# Fitting a nanobody to the helices of a DUF4168 protein

A helical surface that mixes glutamates with methionines asks for two kinds of chemistry at once. Its carboxylates need water, hydrogen bonds or positive charges, while the greasy side chains beside them favor a close nonpolar cover. Our target, a bacterial DUF4168 domain-containing protein, presents such a surface to a nanobody (VHH).

Target sequence: MNILKRVKALILSLIICSTAVMAQNMPMQQIAPADSVSDSELEQFVIIAQELQGIRMELDSMVVAKLEEEGMSTARFQEIMQSKQNPEGEEIELTTKEEETVANMQSFLQQASMSAQKQQMQSIQDSEMSAQRFQSIAQAMQSNKDLAMRMQTMAMEMESK

Starting nanobody: QVQLVESGGGSVQAGGSLRLSCAASGYISNIRAVAWFRQAPGKGDERVAVIFRSFGYPNYADSVKGRFTISQDNAKNTVYLQMNSLKPEDTALYYCASYTFSPGRPRLSNWGQGTQVTVSS

Co-folded model of the target and the binder:
């Protein structure tokens, strides 16, 4: 299992969402110097990051459950959505029921994704780490392999308990 | 450690109602979903309802849709299953289970001992 890839993907997702909102109205975010991040602070960062990933994974499972309720497989839904994203590819025919399901799913996904983003922002705000500090450490992870390895080691030790 | 304790089972006549409770205690912060399962005599386990706690979103098996309602009270760390219009085929041992979403995929991490529901015709 590659925990580092999962944590790096989670960090990238959080940075894109949070940085876009903050960069519109805030000065340039600082990148935390790697030697300024204590083990205690890194542990808090990992706890927050794992909670944010948990919210995303819960959303994904909820989407699967909603598709099952609608009577559509995840594979069929993915095929339909990929066709809509590539208008020059092969068109696929949808039944009337499938068209209704896709519309229901798009409405559901919009609301669920907004709720997930709100929950992720609230989790950071409820932590003992400021959102600014969290983001500065996340940005440092992108450019500093040693810090990212420290985080991976910390996360593996916390999960082995 | 997480502990799940069911209550509210019993005997009722067909058409009756029961409300089951699943109380969670211990380290509950990583519980993302709670499901109710039932095991009828001679049959395998059936997941009858699940609630996605962070979203408050319920989902039901076709066999109980419209008759059962899953809900939660996060202040009490309790998930409920309201069972209406009960039928003899609803007779089973009902138990709750928690899901964690650790790296990989959703996994059942803890489950309770169960509470018996018996529906007589």
């Amino acid at each position: 299992m590659n925990i580092l890839k999962r944590v790096k993907a989670l960090i990238l997702s959080l940075i894109i969402c949070s940085t876009a909102v903050m960069a519109q109205n805030m000065p340039m975010q600082q990148i935390a110097p790697a030697d300024s991040v204590s083990d205690s602070e890194l542990e808090q960062f990992v706890i927050i990051a794992q909670e944010l990933q948990g919210i995303r994974m819960e959303l994904d499972s909820m989407v699967v459950a909603k598709l099952e309720e609608e009577g559509m497989s995840t594979a069929r839904f993915q095929e339909i959505m990929q066709s809509k994203q590539n208008p020059e590819g092969e068109e696929i025919e949808l039944t009337t029921k499938e068209e209704e399901t896709v519309a229901n799913m798009q409405s559901f996904l919009q609301q669920a994704s907004m709720s997930a983003q709100k929950q992720q922002m609230q989790s950071i705000q409820d932590s003992e780490m400021s959102a600014q500090r969290f983001q500065s450490i996340a940005q440092a992870m992108q450019s500093n392999k040693d810090l990212a390895m420290r985080m991976q080691t910390m996360a593996m030790e916390m999960e082995s308990k | 450690q997480v502990q799940l304790v069911e209550s509210g089972g019993g005997s009722v006549q067909a058409g009756g109602s029961l409300r089951l409770s699943c109380a969670a205690s211990g380290y509950i912060s990583n519980i993302r979903a709670v499901a109710w399962f039932r095991q009828a005599p001679g049959k395998g386990d059936e997941r009858v309802a699940v609630i996605f706690r962070s979203f408050g979103y319920p989902n039901y098996a076709d066999s109980v849709k419209g008759r059962f309602t899953i809900s939660q009270d996060n202040a009490k760390n309790t998930v409920y299953l309201q069972m209406n219009s009960l039928k003899p085929e609803d007779t089973a041992l009902y138990y709750c289970a928690s899901y964690t979403f650790s790296p990989g995929r959703p996994r059942l991490s803890n489950w309770g001992q169960g509470t018996q529901v018996t529906v007589s015709s």

Every structure and outcome here is computed by a predictive model, and none is measured in an experiment. Residues are numbered sequentially along each chain, without an antibody numbering scheme.

In the starting model, the binding loops gather around target E58. Binder R32 in CDR1 forms a salt bridge with it, and binder R53 and S54 in CDR2 offer hydrogen bonds. The CDR2 aromatics F52, F55 and Y57 surround target M62, while F101 in CDR3 lies against target M57, E58 and S61. Each trial alters the best design so far and is judged against it.

## 1. S54H

Replacing serine with histidine in CDR2 is predicted to be advantageous. The serine made hydrogen bonds to target E58 and Q119, whereas the histidine keeps only the backbone bond to Q119. Binder F55 gains contact with target Q119, and binder R32 leaves target G54. This mixed exchange does not clearly explain the gain. S54H is carried forward.

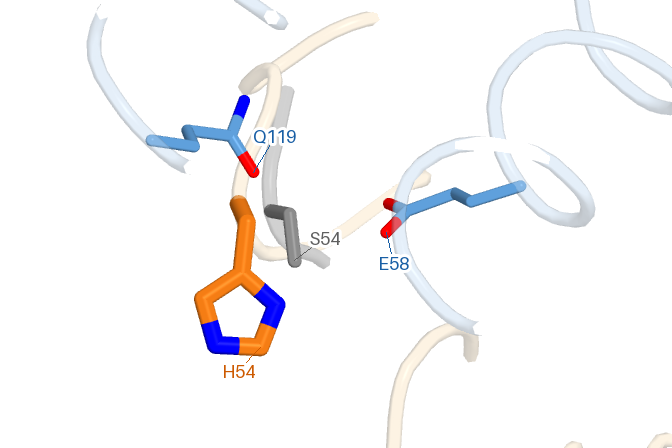
S54H beside target E58 and Q119, with the old side chain in gray, the new one in orange and target residues in blue. Each close-up shows one of several predicted models, with close polar atoms joined by dashes; a bond that most other predictions lack is treated as absent in the text.

## 2. P106L

Leucine in place of this CDR3 proline is also predicted to be advantageous. The proline only grazed target M57, but the leucine rests against both M57 and E58. Elsewhere, binder R32 adds a salt bridge to target E51 and returns to target G54, and the backbone of binder H54 bonds to target E58.

Leucine reaches farther than proline and frees the backbone, which may let it cover the nonpolar methionine. P106L joins the best design so far.

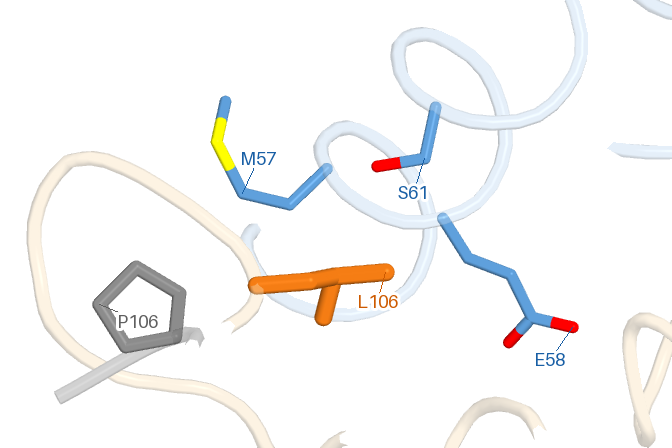
P106L near target M57, E58 and S61, with the earlier binder superimposed on the new pose.

## 3. L106Y

Tyrosine at the same position is predicted to be severely damaging. It still meets target M57 but gives up the leucine's contact with target E58. Binder R32 loses its bridge to target E51, and binder H54 no longer presses against target E58. The long, rigid ring probably fits poorly enough to disturb the other loops. Leucine stays.

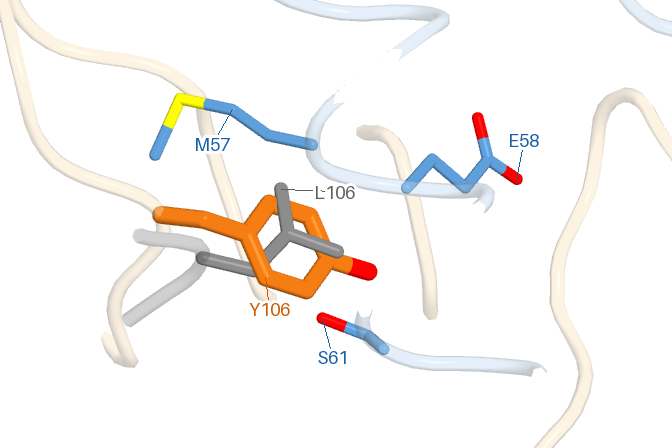
L106Y with target M57, E58 and S61.

## 4. Y57I

Exchanging this CDR2 tyrosine for isoleucine is predicted to do heavy damage. The tyrosine lay against target M62 and F108 and hydrogen-bonded to target E69. The variant cannot be placed reliably, so its contacts are unknown. Aromatic rings pair well with methionine and phenylalanine, and a shorter, branched side chain may be unable to span that patch. Y57 is retained.

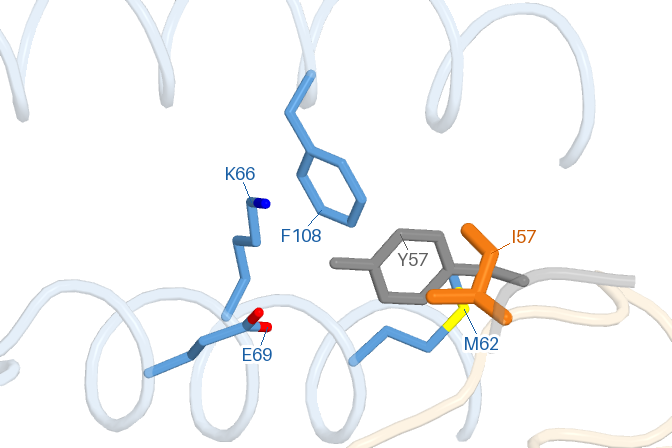
Y57I with target M62, K66, E69 and F108.

## 5. H54R

Arginine at CDR2 position 54 is predicted to be strongly damaging. The histidine now nestles against target E58 and hydrogen-bonds to it, while its backbone also engages target Q119. No trustworthy arrangement emerges with arginine. A positive charge looks attractive beside a glutamate, but this side chain may be too long for the space. The design keeps H54.

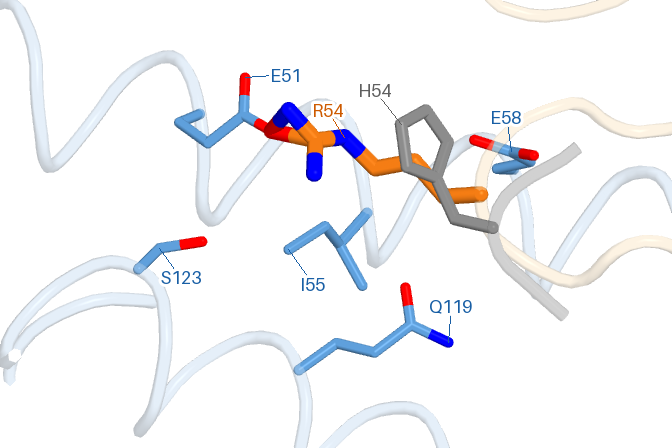
H54R among target E51, I55, E58, Q119 and S123.

## 6. R32K

The prediction for swapping this CDR1 arginine for lysine is severe damage. The arginine bridged target E51 and E58 and lay over target G54, while the lysine variant has no dependable placement. Both residues are positive, so geometry is the likely difference: arginine's broad guanidinium group can span carboxylates more easily than lysine's single amine. R32 remains.

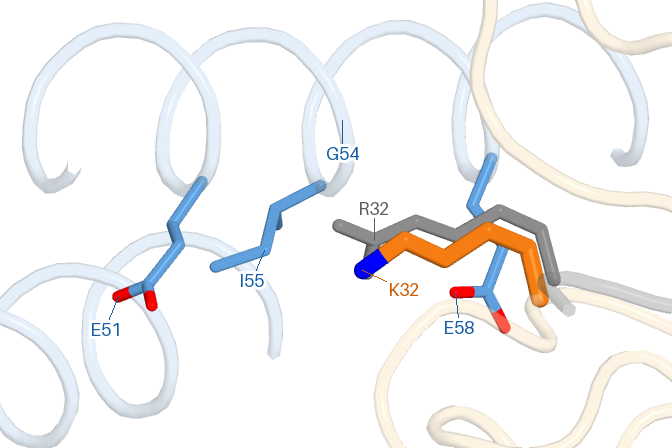
R32K facing target E51, G54, I55 and E58.

## 7. G104F

Phenylalanine in place of this CDR3 glycine is predicted to be tolerated, with no real change. The glycine scarcely reached target Q53 and M57. The new ring settles against target R6 and A9, and binder P103 picks up target L10. These added contacts near the target's N-terminus bring no evident benefit, a reminder that a larger interface need not be a better one. The substitution is set aside.

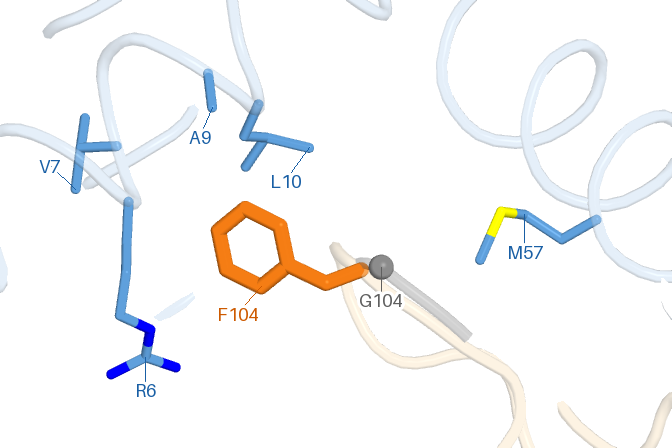
G104F with target R6, V7, A9, L10 and M57.

## 8. F101A

Trimming this CDR3 phenylalanine to alanine is predicted to be advantageous. By this stage the ring sat against target Q53, G54 and M57, and the alanine only brushes the last two. Meanwhile, binder L106 gains contact with target S61. One plausible reading is that removing the ring lets the rest of the loop sit more comfortably on the helix. F101A is adopted.

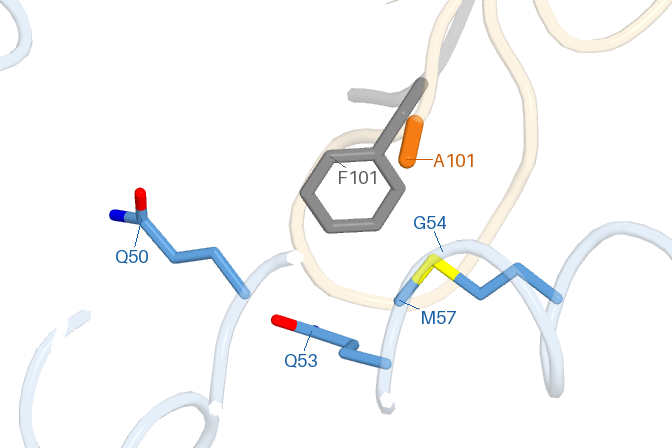
F101A beside target Q50, Q53, G54 and M57.

## 9. S29R

Changing this CDR1 serine to arginine is predicted to be neutral. Neither residue makes lasting contact with the target. Even near an acidic site, an extra positive charge seems to offer little without a partner in reach. The best design so far keeps S29.

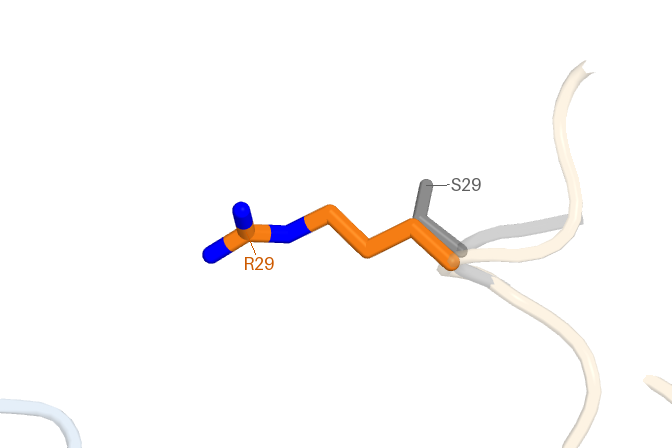
S29R on the binder, with no target residue near enough to be drawn.

## 10. R53K, G56N and P103G

Together, these two CDR2 substitutions and one in CDR3 are predicted to be advantageous. Binder K53 preserves the arginine's backbone hydrogen bond to target E58, and position 56 has no stable target contact before or after. Binder P103 lightly touched target Q53 and M57, whereas the glycine just reaches target M1. Binder Y57 loses its hydrogen bond to target E69.

The contacts do not account for the improvement, and no single substitution can take the credit. All three are carried forward.

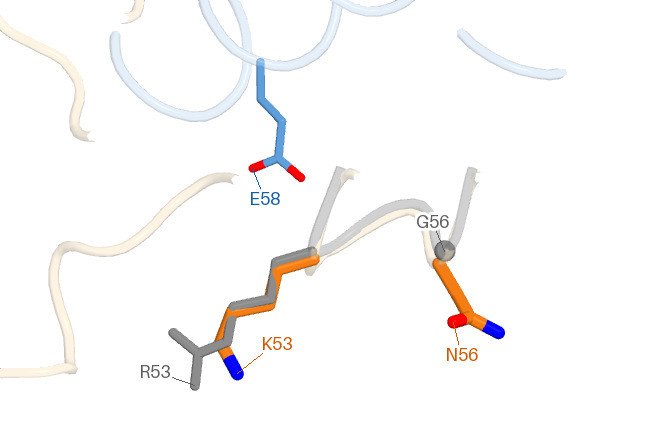
R53K and G56N near target E58.

## 11. F52L

Leucine in place of this CDR2 phenylalanine is predicted to be highly damaging. The ring covered target E58, S61, M62 and A65, but leucine reaches only E58 and M62. Binder K53 also loses its backbone bond to target E58, and binder F55 parts from target S115 and Q119. The broad ring appears to position its neighbors in a way that hydrophobicity alone cannot. F52 stays.

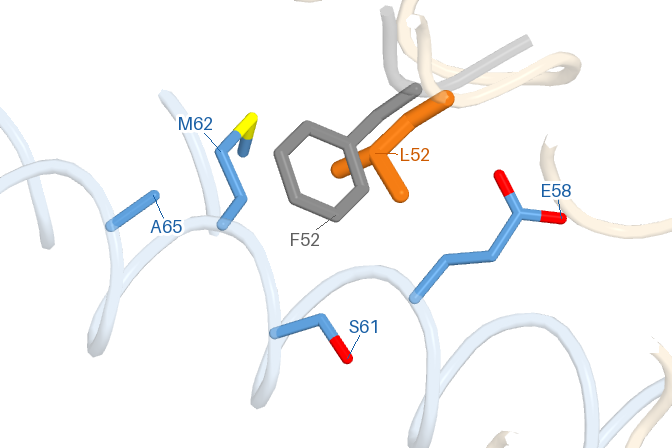
F52L against target E58, S61, M62 and A65.

## 12. F52W, F55S and Y57M

This set of CDR2 substitutions is predicted to be very damaging. The original rings all met target M62, with binder F55 also covering target E58, L59, S115, A116 and Q119. The variant's placement is too uncertain to interpret. Enlarging one ring and removing the others probably dismantles the fitted aromatic surface, though the individual effects cannot be separated. None is kept.

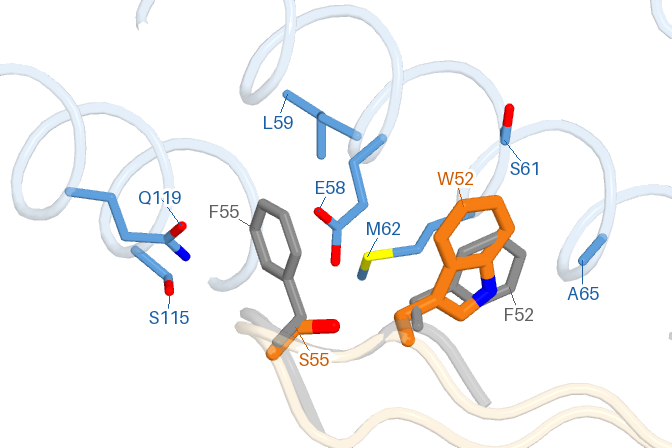
F55S and F52W, superimposed on the earlier design's pose, with target E58, L59, S61, M62, A65, S115 and Q119.

## 13. H54S

Returning position 54 to serine is predicted to be tolerated, leaving the design about level. Serine keeps the histidine's hydrogen bonds to target E58 and Q119, although it no longer packs against E58, and binder F55 loses touch with target Q119.

Histidine's advantage in trial 1 is no longer apparent, which suggests that a substitution's value depends on the surrounding sequence. With nothing gained by reverting, H54 remains.

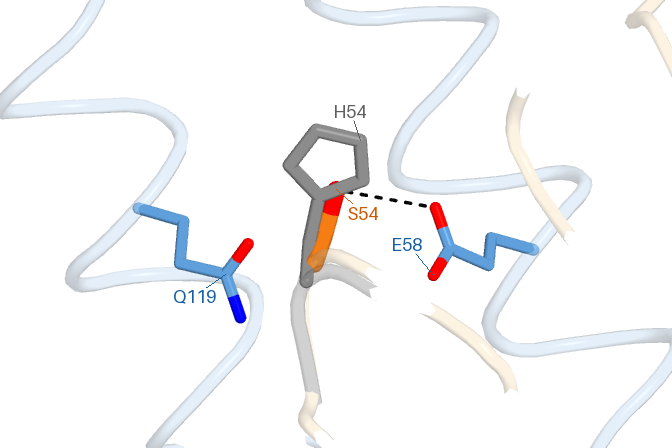
H54S beside target E58 and Q119.

## 14. S102D

Aspartate at this CDR3 position is predicted to be tolerated, without a gain. The serine made only glancing contact with target R6 and M57, while the aspartate forms a salt bridge with R6. The cost of drawing the charges away from water may cancel their attraction. Serine is kept.

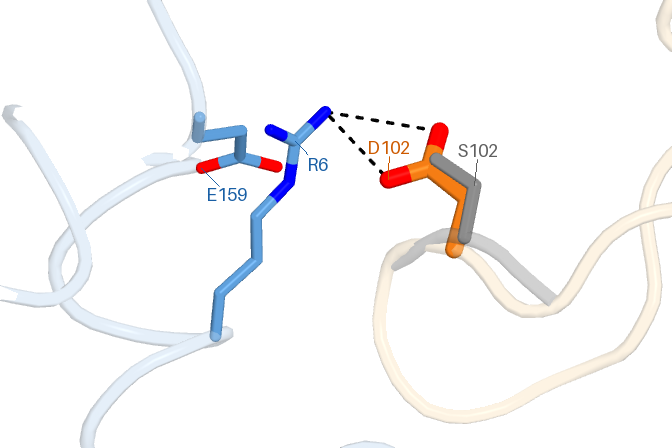
S102D with target R6 and E159.

## 15. F52Q, A101D and S102G

Severe damage is predicted for this combination across CDR2 and CDR3. Beforehand, binder F52 lay along the target helix, binder A101 had settled against target M57, and binder S102 made only faint contact. No reliable complex is obtained for the variant. Putting an amide and a carboxylate where nonpolar groups met methionines is a likely problem, and glycine may loosen the loop, but this trial isolates none of them. All three are dropped.

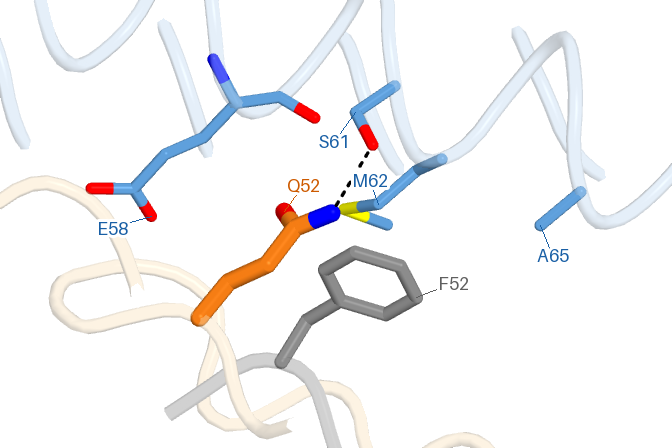
F52Q with target E58, S61, M62 and A65.

## 16. H54Y

Tyrosine at CDR2 position 54 is predicted to be sharply damaging. It still rests against target E58 and keeps the backbone bond to it, but the side-chain hydrogen bond to E58 and the backbone bond to target Q119 disappear. Binder F55 also leaves target Q119, although that loss was tolerated with serine. Since histidine and serine both suit this position while arginine and tyrosine do not, it probably needs a compact polar residue. H54 is retained.

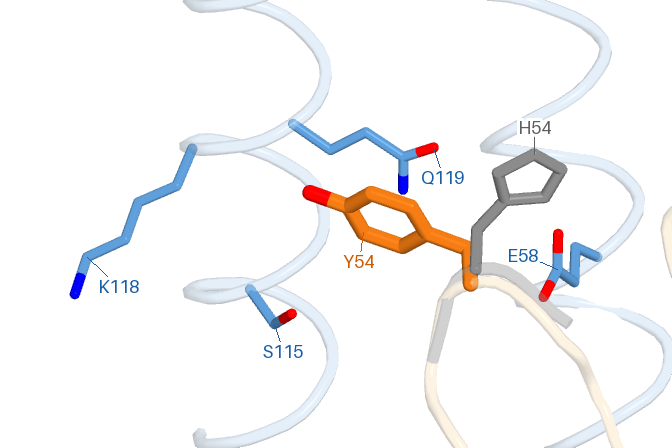
H54Y among target E58, S115, K118 and Q119.

## The resulting design

The best design overall comes from trial 10 and carries R53K, S54H, G56N, F101A, P103G and P106L. It is predicted to be far better than the starting nanobody, and its interface is modelled with confidence.

Final sequence: QVQLVESGGGSVQAGGSLRLSCAASGYISNIRAVAWFRQAPGKGDERVAVIFKHFNYPNYADSVKGRFTISQDNAKNTVYLQMNSLKPEDTALYYCASYTASGGRLRLSNWGQGTQVTVSS

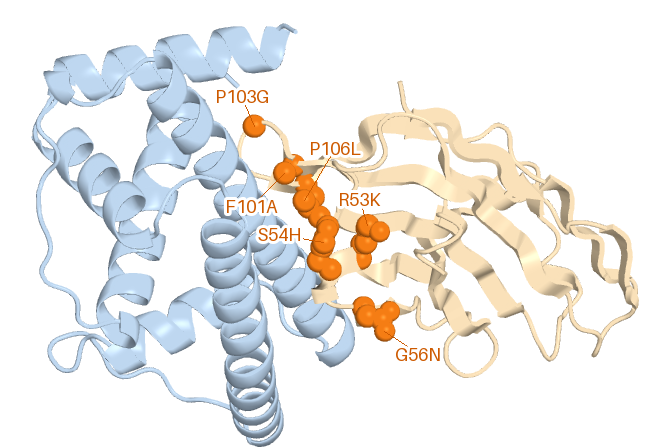
The whole final complex, with the target in pale blue, the binder in pale orange and side chains that differ from the start as orange spheres.

## What this target wants from a binder

The predictions favor a precise polar network around target E58. Arginine at binder position 32 links that glutamate to target E51, and the backbone at binder positions 53 and 54 supplies hydrogen bonds. Position 54 does best with a compact polar side chain, histidine or serine. Farther along the helix, binder N59 bonds to the backbone of target A65 and the binder's framework K65 pairs with target E69, though neither was varied.

For the nonpolar surface, the models favor aromatic rings at binder positions 52, 55 and 57 around target M62. Single substitutions support this for F52 and Y57, while the case for F55 rests mainly on its contacts. Near target M57, smaller aliphatic residues are preferred: alanine at binder position 101 and leucine at 106.

The predictions argue against stripping out the CDR2 rings, using lysine at binder position 32, placing arginine or tyrosine at 54, or putting tyrosine at 106. Added contacts around target R6 and an unpaired charge bring little, so a close fit along the central helix appears to matter most.